Scientist: The target is a Ubiquitin 3 binding protein But2 C-terminal domain-containing protein from an unclassified Peniophora, possibly just one domain of it: MRTLALTSLTVALPIIALPTTHLRRSNACPADSVLDAPSFTLLALDVADSTVARALTLSGVHNTTVLVANDTDSTPPIAFTMTKGALVSDEASSLIIPTPGGLLEFGDTTSPAAAYCDVYSTSPHGTQYPYTLGVNGDTTSLSICTSSSSNVNVVVFEPTESTSYNQSSCTPVVVHIIQ

The starting design is a 68-residue minibinder: GKTKEELEKEIEELAEELEETVRKGELTKSAKIKFAIKFFKLKGEVKGMDSKAFDRLEDLIFKYIMRR

The two are predicted to dock like this:
């Protein structure tokens, strides 16, 4: 008799929980996130000053390609695709799962890092807001910081003391997915 | 800062530019990001204002640039 009641509920559970649970489980993103999105560009908005918006691109630093902010209109945007939580572009794919203080690294890889998600966000005005990039399930842990050795503004996950960028220059951002 | 009248003129000009760009089939990814940058700048500048012109622009941006 024990087996009948518990087994029936257990069997129904695996059948029902497939779509949303699978998406959420694969990369610790919020329940309403998606892990697949067709071609898009990335736009960073400053948290402190919503009039400041910067397109994101890829730049090479010491044989590592990283996500950077473009302050000018002259650089074409990089088109990304999200596939099972990985960011993929024609140039490079997500290379690592970011750790605190780390840059968002891209490279040539047969196993792109599934560290990203597309998080739905509602507008304060009651309309649907643009989708927001989640990193390790978090949309609020990104900053743009000045590189220590170049004229490049780098995107940093949970900035901390680093030899790669000036922590005091870091400004928190929210990154929007523009299709 | 800018007056409400100045901001609404900029808002209407951006909306017309967006609609024209769409009509001409020139809404490339590069154009989309440029419109988005201008939109967010205006959104911050109109904060606290009640503007039907801005509401119309926002609807166009969501229709063509930042689809749900």
């Amino acid at each position: 008799m024990r087996t009948l009641a518990l087994t029936s509920l257990t069997v129904a559970l695996p059948i029902i929980a497939l779509p949303t649970t699978h998406l959420r489980r694969s990369n610790a993103c919020p329940a309403d996130s998606v892990l697949d999105a067709p071609s898009f560009t990335l736009l960073a908005l400053d948290v402190a000053d919503s009039t400041v918006a910067r397109a994101l691109t890829l730049s090479g630093v010491h044989n590592t390609t990283v996500l950077v902010a473009n302050d000018t209109d002259s650089t074409p945007p990089i088109a990304f695709t999200m596939t099972k939580g990985a960011l993929v572009s024609d140039e490079a794919s997500s290379l690592i799962i970011p750790t605190p203080g780390g840059l968002l690294e891209f490279g040539d890889t047969t196993s792109p890092a599934a560290a990203y998600c597309d998080v739905y966000s509602t507008s304060p005005h009651g309309t649907q807001y643009p989708y927001t990039l989640g990193v390790n399930g978090d949309t609020t842990s990104l900053s743009i910081c000045t590189s220590s050795s170049s004229n490049v503004n780098v995107v940093v996950f949970e900035p901390t003391e680093s030899t790669s960028y000036n922590q005091s220059s870091c400004t928190p951002v929210v990154v929007h997915i523009i299709q | 800062g800018k007056t409400k009248e100045e901001l609404e003129k900029e808002i209407e000009e951006l909306a017309e530019e967006l609609e024209e760009t769409v009509r001409k089939g020139e809404l490339t990814k590069s154009a989309k990001i440029k419109f988005a940058i201008k939109f967010f700048k205006l959104k911050g500048e109109v904060k606290g204002m009640d503007s039907k012109a801005f509401d119309r622009l926002e609807d166009l941006i969501f229709k063509y640039i930042m689809r749900r």

Where do they meet?

Colleague: The binder's second helix lies across target strands bearing Thr41, Leu43, Leu45, Ala53, Ala55 and His176. Its third helix and tail reach the target's Ile178 and the loop containing Gln128, Tyr129 and Pro130. All structures and binding outcomes here are computed, not measured.

Scientist: How does the binder swap Lys34→Ile look for binding?

Colleague: Unremarkable, with predicted binding unchanged. Lys34, in the second helix, rests against the target's Asp73, while isoleucine only grazes it. That contact seems to matter little. The starting design remains the incumbent, our best so far.

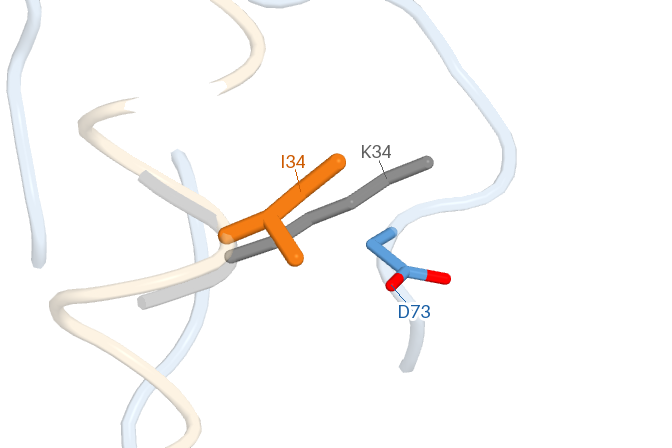
Lys34→Ile beside target Asp73, with the old side chain gray, the new one orange and target residues blue. Here and below, any dashes link polar atoms that lie close in one sampled model; a bond that most other predictions lack is treated as absent in the text.

Scientist: What happens to predicted affinity with Ile37→Glu and Lys41→Arg?

Colleague: It falls. Glu37 meets the same target residues as isoleucine, Leu43 and Ala53, but sets a charge against nonpolar side chains, a likely cost. Arg41 makes fuller contact with target Thr51, and binder Arg68 gains a salt bridge to target Asp118, yet the pair loses overall.

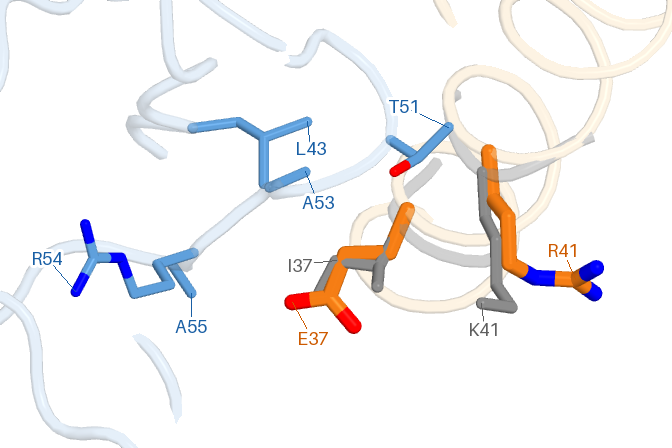
Ile37→Glu and Lys41→Arg, with target Leu43, Thr51 and Ala53.

Scientist: Does the Phe40→Tyr variant show enhanced affinity over the incumbent?

Colleague: No, the predicted affinity is diminished. Phe40, in the second helix, sits against the target's Leu43, Leu45 and His176. Tyrosine keeps those contacts and adds a hydrogen bond to His176. Perhaps that bond doesn't repay the cost of taking a hydroxyl out of water and placing it near leucines.

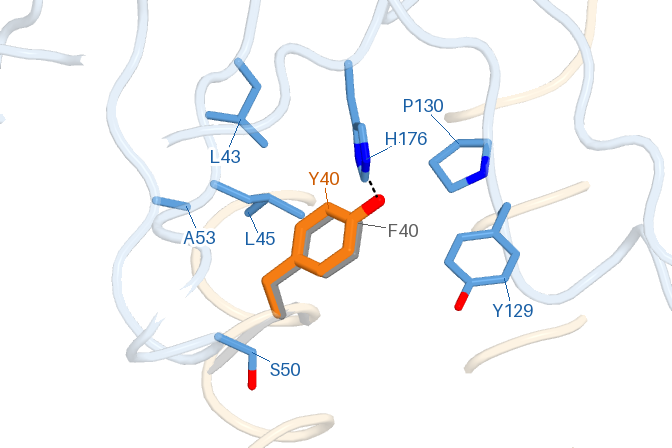
Phe40→Tyr, with target Leu43, Leu45 and His176.

Scientist: Is Ile65→Ala with Arg67→Met an upgrade?

Colleague: No, it's a predicted downgrade. At the end of the third helix, Ile65 brushes target Ile178 and Gln179, and alanine brushes only Ile178. In the tail, position 67 trades a faint touch on target Tyr131 for one on Gln128. Binder Arg68 even gains bonds to target Asp118 and Gln179, so the contacts don't explain the loss.

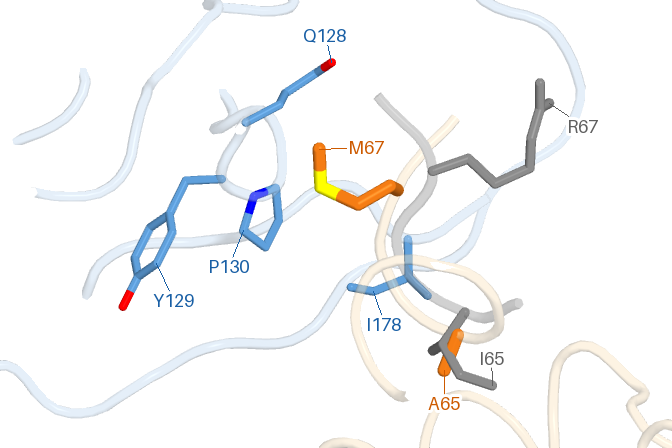
Ile65→Ala and Arg67→Met, with target Gln128, Tyr129, Pro130 and Ile178.

Scientist: Do Phe40→Lys and Glu45→Ala make the binder stick better?

Colleague: No, they make predicted binding much worse, and the binder can't be placed reliably. Glu45 only skims target Thr51, so I suspect the exchange of a nonpolar ring for a charge beside the target's leucines. With both swaps together, that remains an inference.

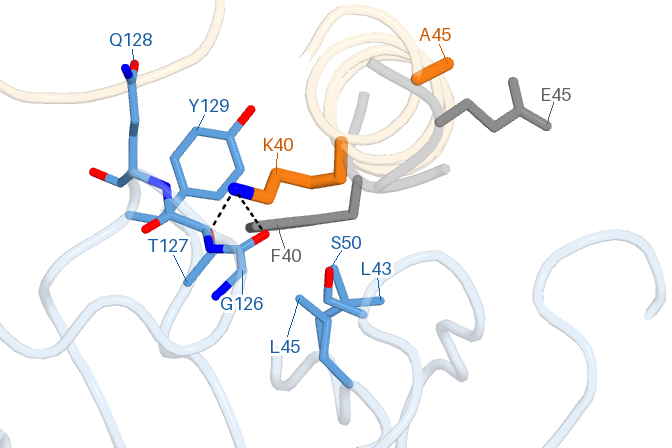
Phe40→Lys and Glu45→Ala, with target Leu43, Leu45 and Ser50.

Scientist: How does Phe40→Leu with Gly44→Glu look?

Colleague: Very poor; modelled binding deteriorates sharply, again leaving no trustworthy arrangement. Leucine is nonpolar but may not fill the ring's space. Gly44 lies close to target Ser50 and Thr51, where glutamate may not fit. Either swap could be responsible.

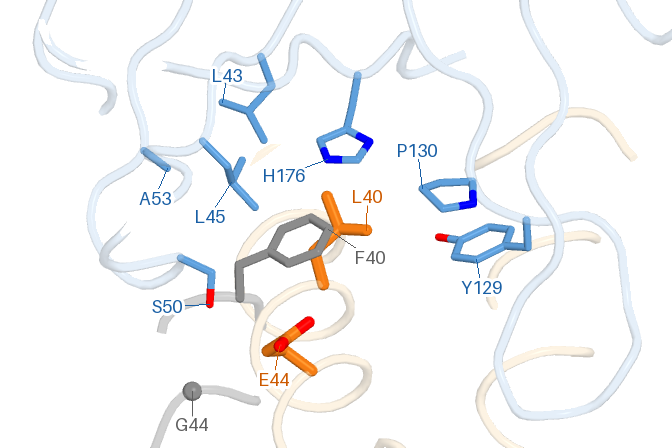
Phe40→Leu and Gly44→Glu, with target Leu43, Leu45, Ser50 and His176.

Scientist: Describe the change in predicted affinity from Ala36→Val.

Colleague: It drops. Ala36, in the second helix, scarcely reaches target Leu43. Valine contacts both Leu43 and Ile178, but binder Met66 loses its hold on Ile178. Valine also branches next to the backbone, which suits helices poorly and may offset the added contact.

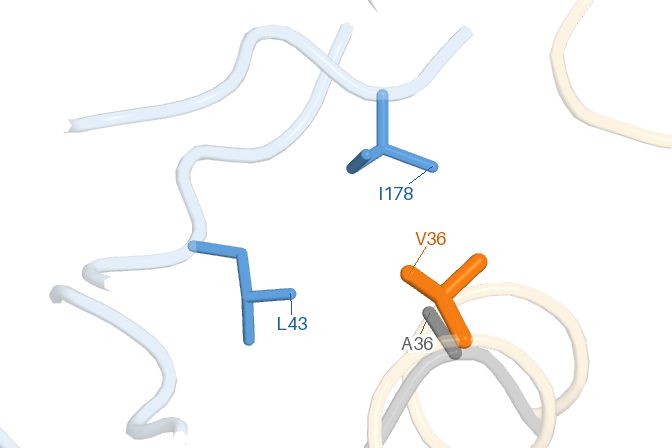
Ala36→Val, with target Leu43 and Ile178.

Scientist: Does the variant with Ile33→Met and Ala36→Leu show enhanced affinity?

Colleague: Yes, the prediction is enhanced affinity, and it becomes the incumbent. Met33 keeps isoleucine's contacts with target Leu43 and Ala55 and extends to Pro77. Leu36 reaches target Leu43 and Ile178, as valine does, but is more comfortable in a helix. Both plausibly fit this nonpolar surface, though I can't divide the credit.

Elsewhere, binder Phe62 leaves target Pro130, and binder Arg68 bonds to target Asp118 and Gln179. Those bonds also appear in a losing variant, so they don't guarantee a gain.

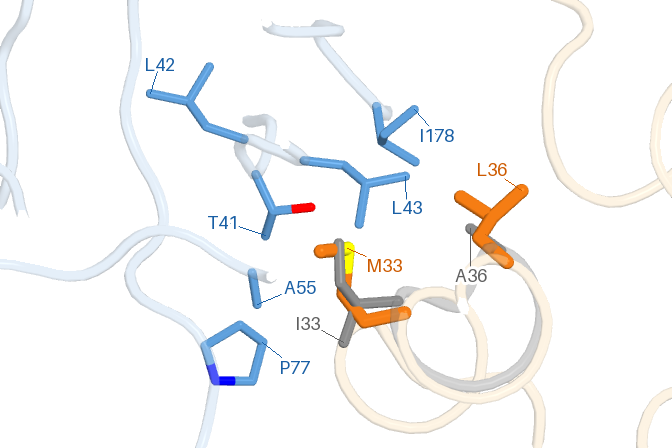
Ile33→Met and Ala36→Leu, with target Leu43, Ala55, Pro77 and Ile178.

Scientist: Is Lys32→Leu with Lys41→Tyr an upgrade over that?

Colleague: No, it's a downgrade in the predictions. Lys32 donates a hydrogen bond to the backbone of Gln179, the target's last residue. Leucine can't, and leans on target Ile178 instead. Tyr41, like lysine, hardly meets target Thr51. Binder Met33 picks up target Thr41 and Ile178, while binder Arg68 loses its packing against Gln179. The weakened grip on the target's end is a plausible cause.

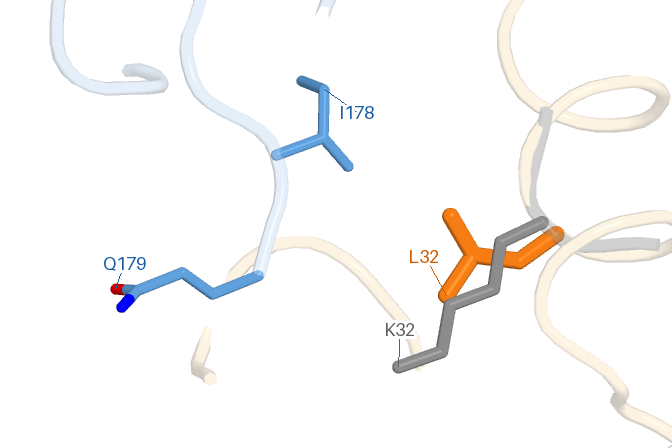
Lys32→Leu, with target Ile178 and Gln179.

Scientist: Do Lys29→Trp, Ser30→Tyr and Arg68→Trp help the binder stick?

Colleague: No, predicted binding is far worse. Early in the second helix, Trp29 reaches only target Thr41, just like lysine. Tyr30 goes beyond serine's light touch, meeting target Pro76 and Pro77 and hydrogen-bonding to the Asp73 backbone. Trp68 lies against target Tyr120, Gln128 and Tyr131, but gives up arginine's salt bridge to Asp118 and hydrogen bond to Gln179. Those losses may outweigh the new packing, though no swap is isolated.

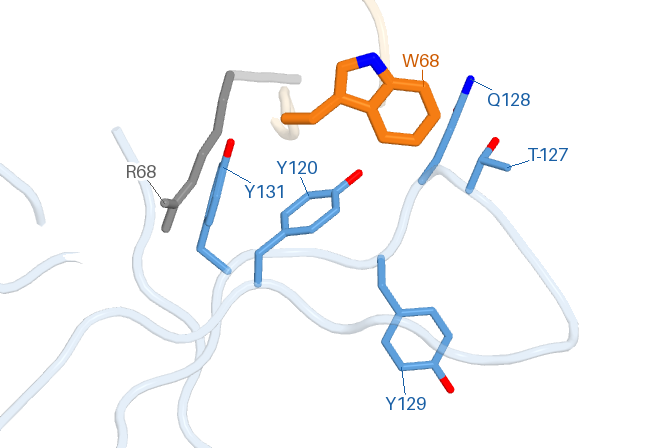
Arg68→Trp, with the old binder overlaid on the new pose, near target Tyr120, Gln128 and Tyr131.

Scientist: How do Arg23→Lys, Lys29→Phe and Asp59→Glu look together?

Colleague: Promising: predicted binding improves, and all three carry forward. Where Lys29 meets only target Thr41, phenylalanine spreads across the target's Ser39, Phe40, Thr41, Ala79 and Gln179. Binder Met33 also settles against Thr41. Positions 23 and 59, in the first and third helices, make no lasting target contact before or after. The ring is therefore the likeliest contributor, though tryptophan's limited reach there suggests that size alone isn't enough.

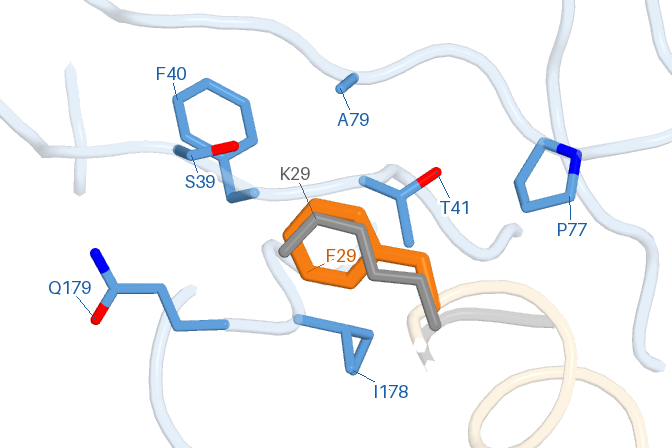
Lys29→Phe, with target Ser39, Phe40, Thr41, Ala79 and Gln179.

Scientist: How does predicted affinity respond to Met33→Tyr and Met66→Trp?

Colleague: It falls steeply. Met33 spans target Thr41, Leu43, Ala55, Pro77 and Ile178, whereas tyrosine keeps only Leu43 and Ala55. A rigid ring may not follow this surface as a flexible chain can. In the third helix, Trp66 retains target Tyr129 and Ile178 and adds His176, and binder Phe39 gains Tyr129. The visible losses are at 33, but tryptophan's bulk could also hurt.

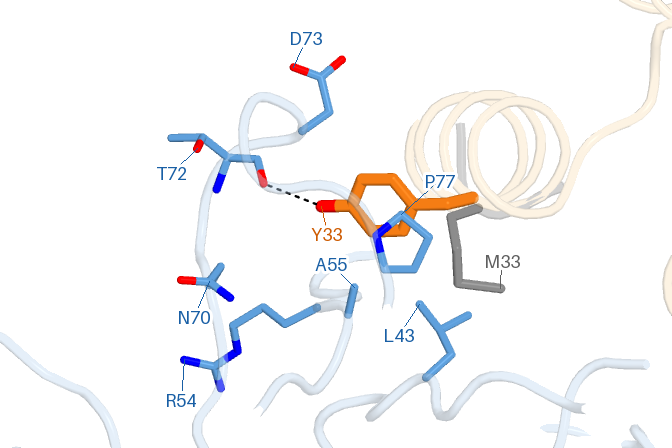
Met33→Tyr, with target Leu43, Ala55 and Pro77.

Scientist: Is affinity enhanced in the Ala31→Asn variant?

Colleague: No, computed affinity is diminished. Neither side chain holds a contact with the target, but neighbouring binder Ser30 slips off target Pro77. Asparagine favors helices less than alanine does, so it may unsettle the start of the second helix.

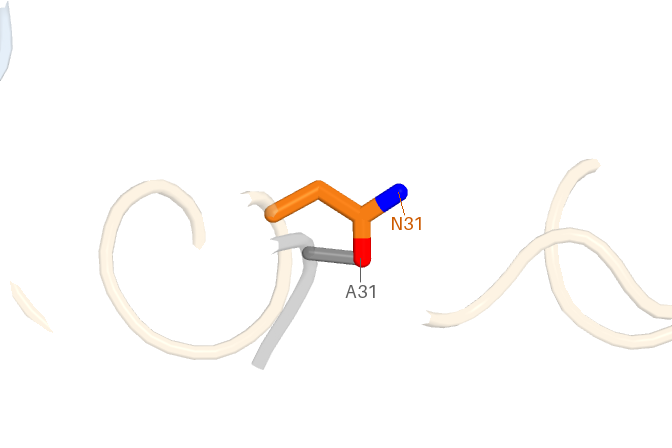
Ala31→Asn, with no target residue near enough to draw.

Scientist: Is Phe62→Leu an upgrade over the incumbent?

Colleague: Yes, it's a predicted upgrade and the new incumbent. Phe62, in the third helix, contacts target Gln128 and Tyr129, and leucine keeps only Tyr129. However, binder Phe39 now rests on Tyr129, binder Glu58 hydrogen-bonds to it, and binder Phe29 reaches target Pro77. The smaller side chain probably lets its neighbours close around the tyrosine.

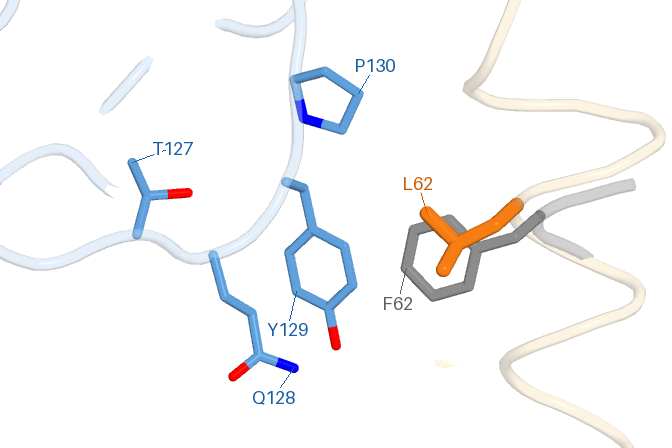
Phe62→Leu, with target Gln128, Tyr129 and Pro130.

Scientist: Does Arg67→Ala make the binder stick better?

Colleague: No, predicted binding stays roughly where it is. Both side chains only skirt target Pro130 and Tyr131, and binder Glu58 loses a hydrogen bond to target Gln128 at little apparent cost. The incumbent stays, with Arg67.

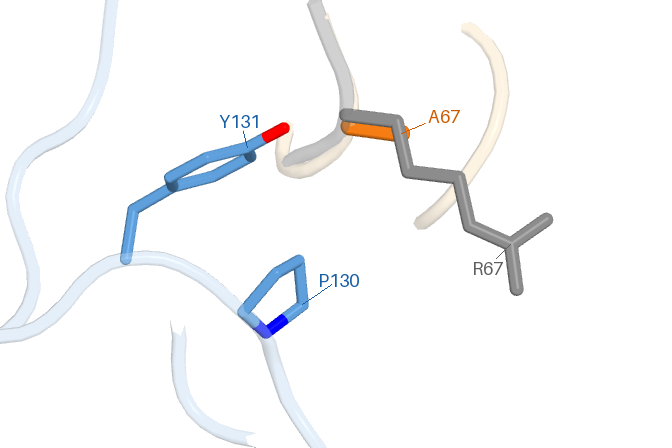
Arg67→Ala, with target Pro130 and Tyr131.

Scientist: Which design comes out best overall?

Colleague: The one carrying Arg23→Lys, Lys29→Phe, Ile33→Met, Ala36→Leu, Asp59→Glu and Phe62→Leu. It is predicted to bind far better than the start, with a confidently modelled interface: GKTKEELEKEIEELAEELEETVKKGELTFSAKMKFLIKFFKLKGEVKGMDSKAFDRLEELILKYIMRR

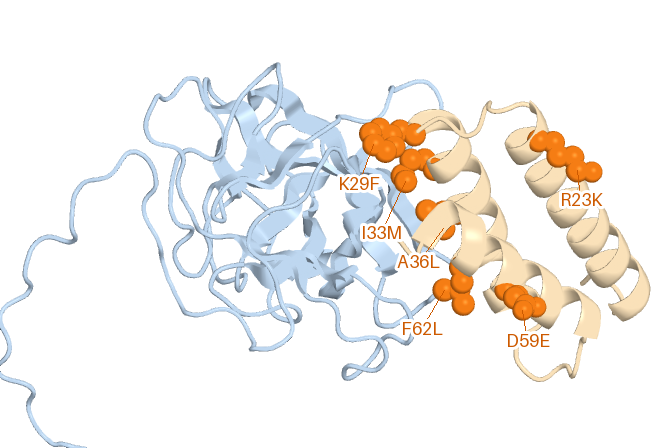
The whole final complex, with the target pale blue, the binder pale orange and side chains that differ from the start as orange spheres.

Scientist: So what does this target want from a binder?

Colleague: The predictions favor a well-fitted nonpolar face on the second helix. That means Phe29 over target Thr41 and Ala79, flexible Met33 and helix-friendly Leu36 at target Leu43 and Ile178, Ile37 on target Ala53, and Phe40 against target Leu43 and Leu45.

Around target Tyr129, they favor a modest leucine at binder position 62, leaving room for the binder's Phe39, Lys43, Glu58 and Met66. At the edge, they favor keeping binder Lys32 and Arg68 for hydrogen bonds to target Gln179 and arginine's salt bridge to target Asp118. Binder positions 34 and 67 look more tolerant.

They disfavor tyrosine at binder position 40, valine at 36 and asparagine at 31. With less certainty, since these swaps come in combinations, they also disfavor charges at 37 or 40, leucine at 32 or 40, glutamate at 44, and bulky rings at 33, 66 or 68.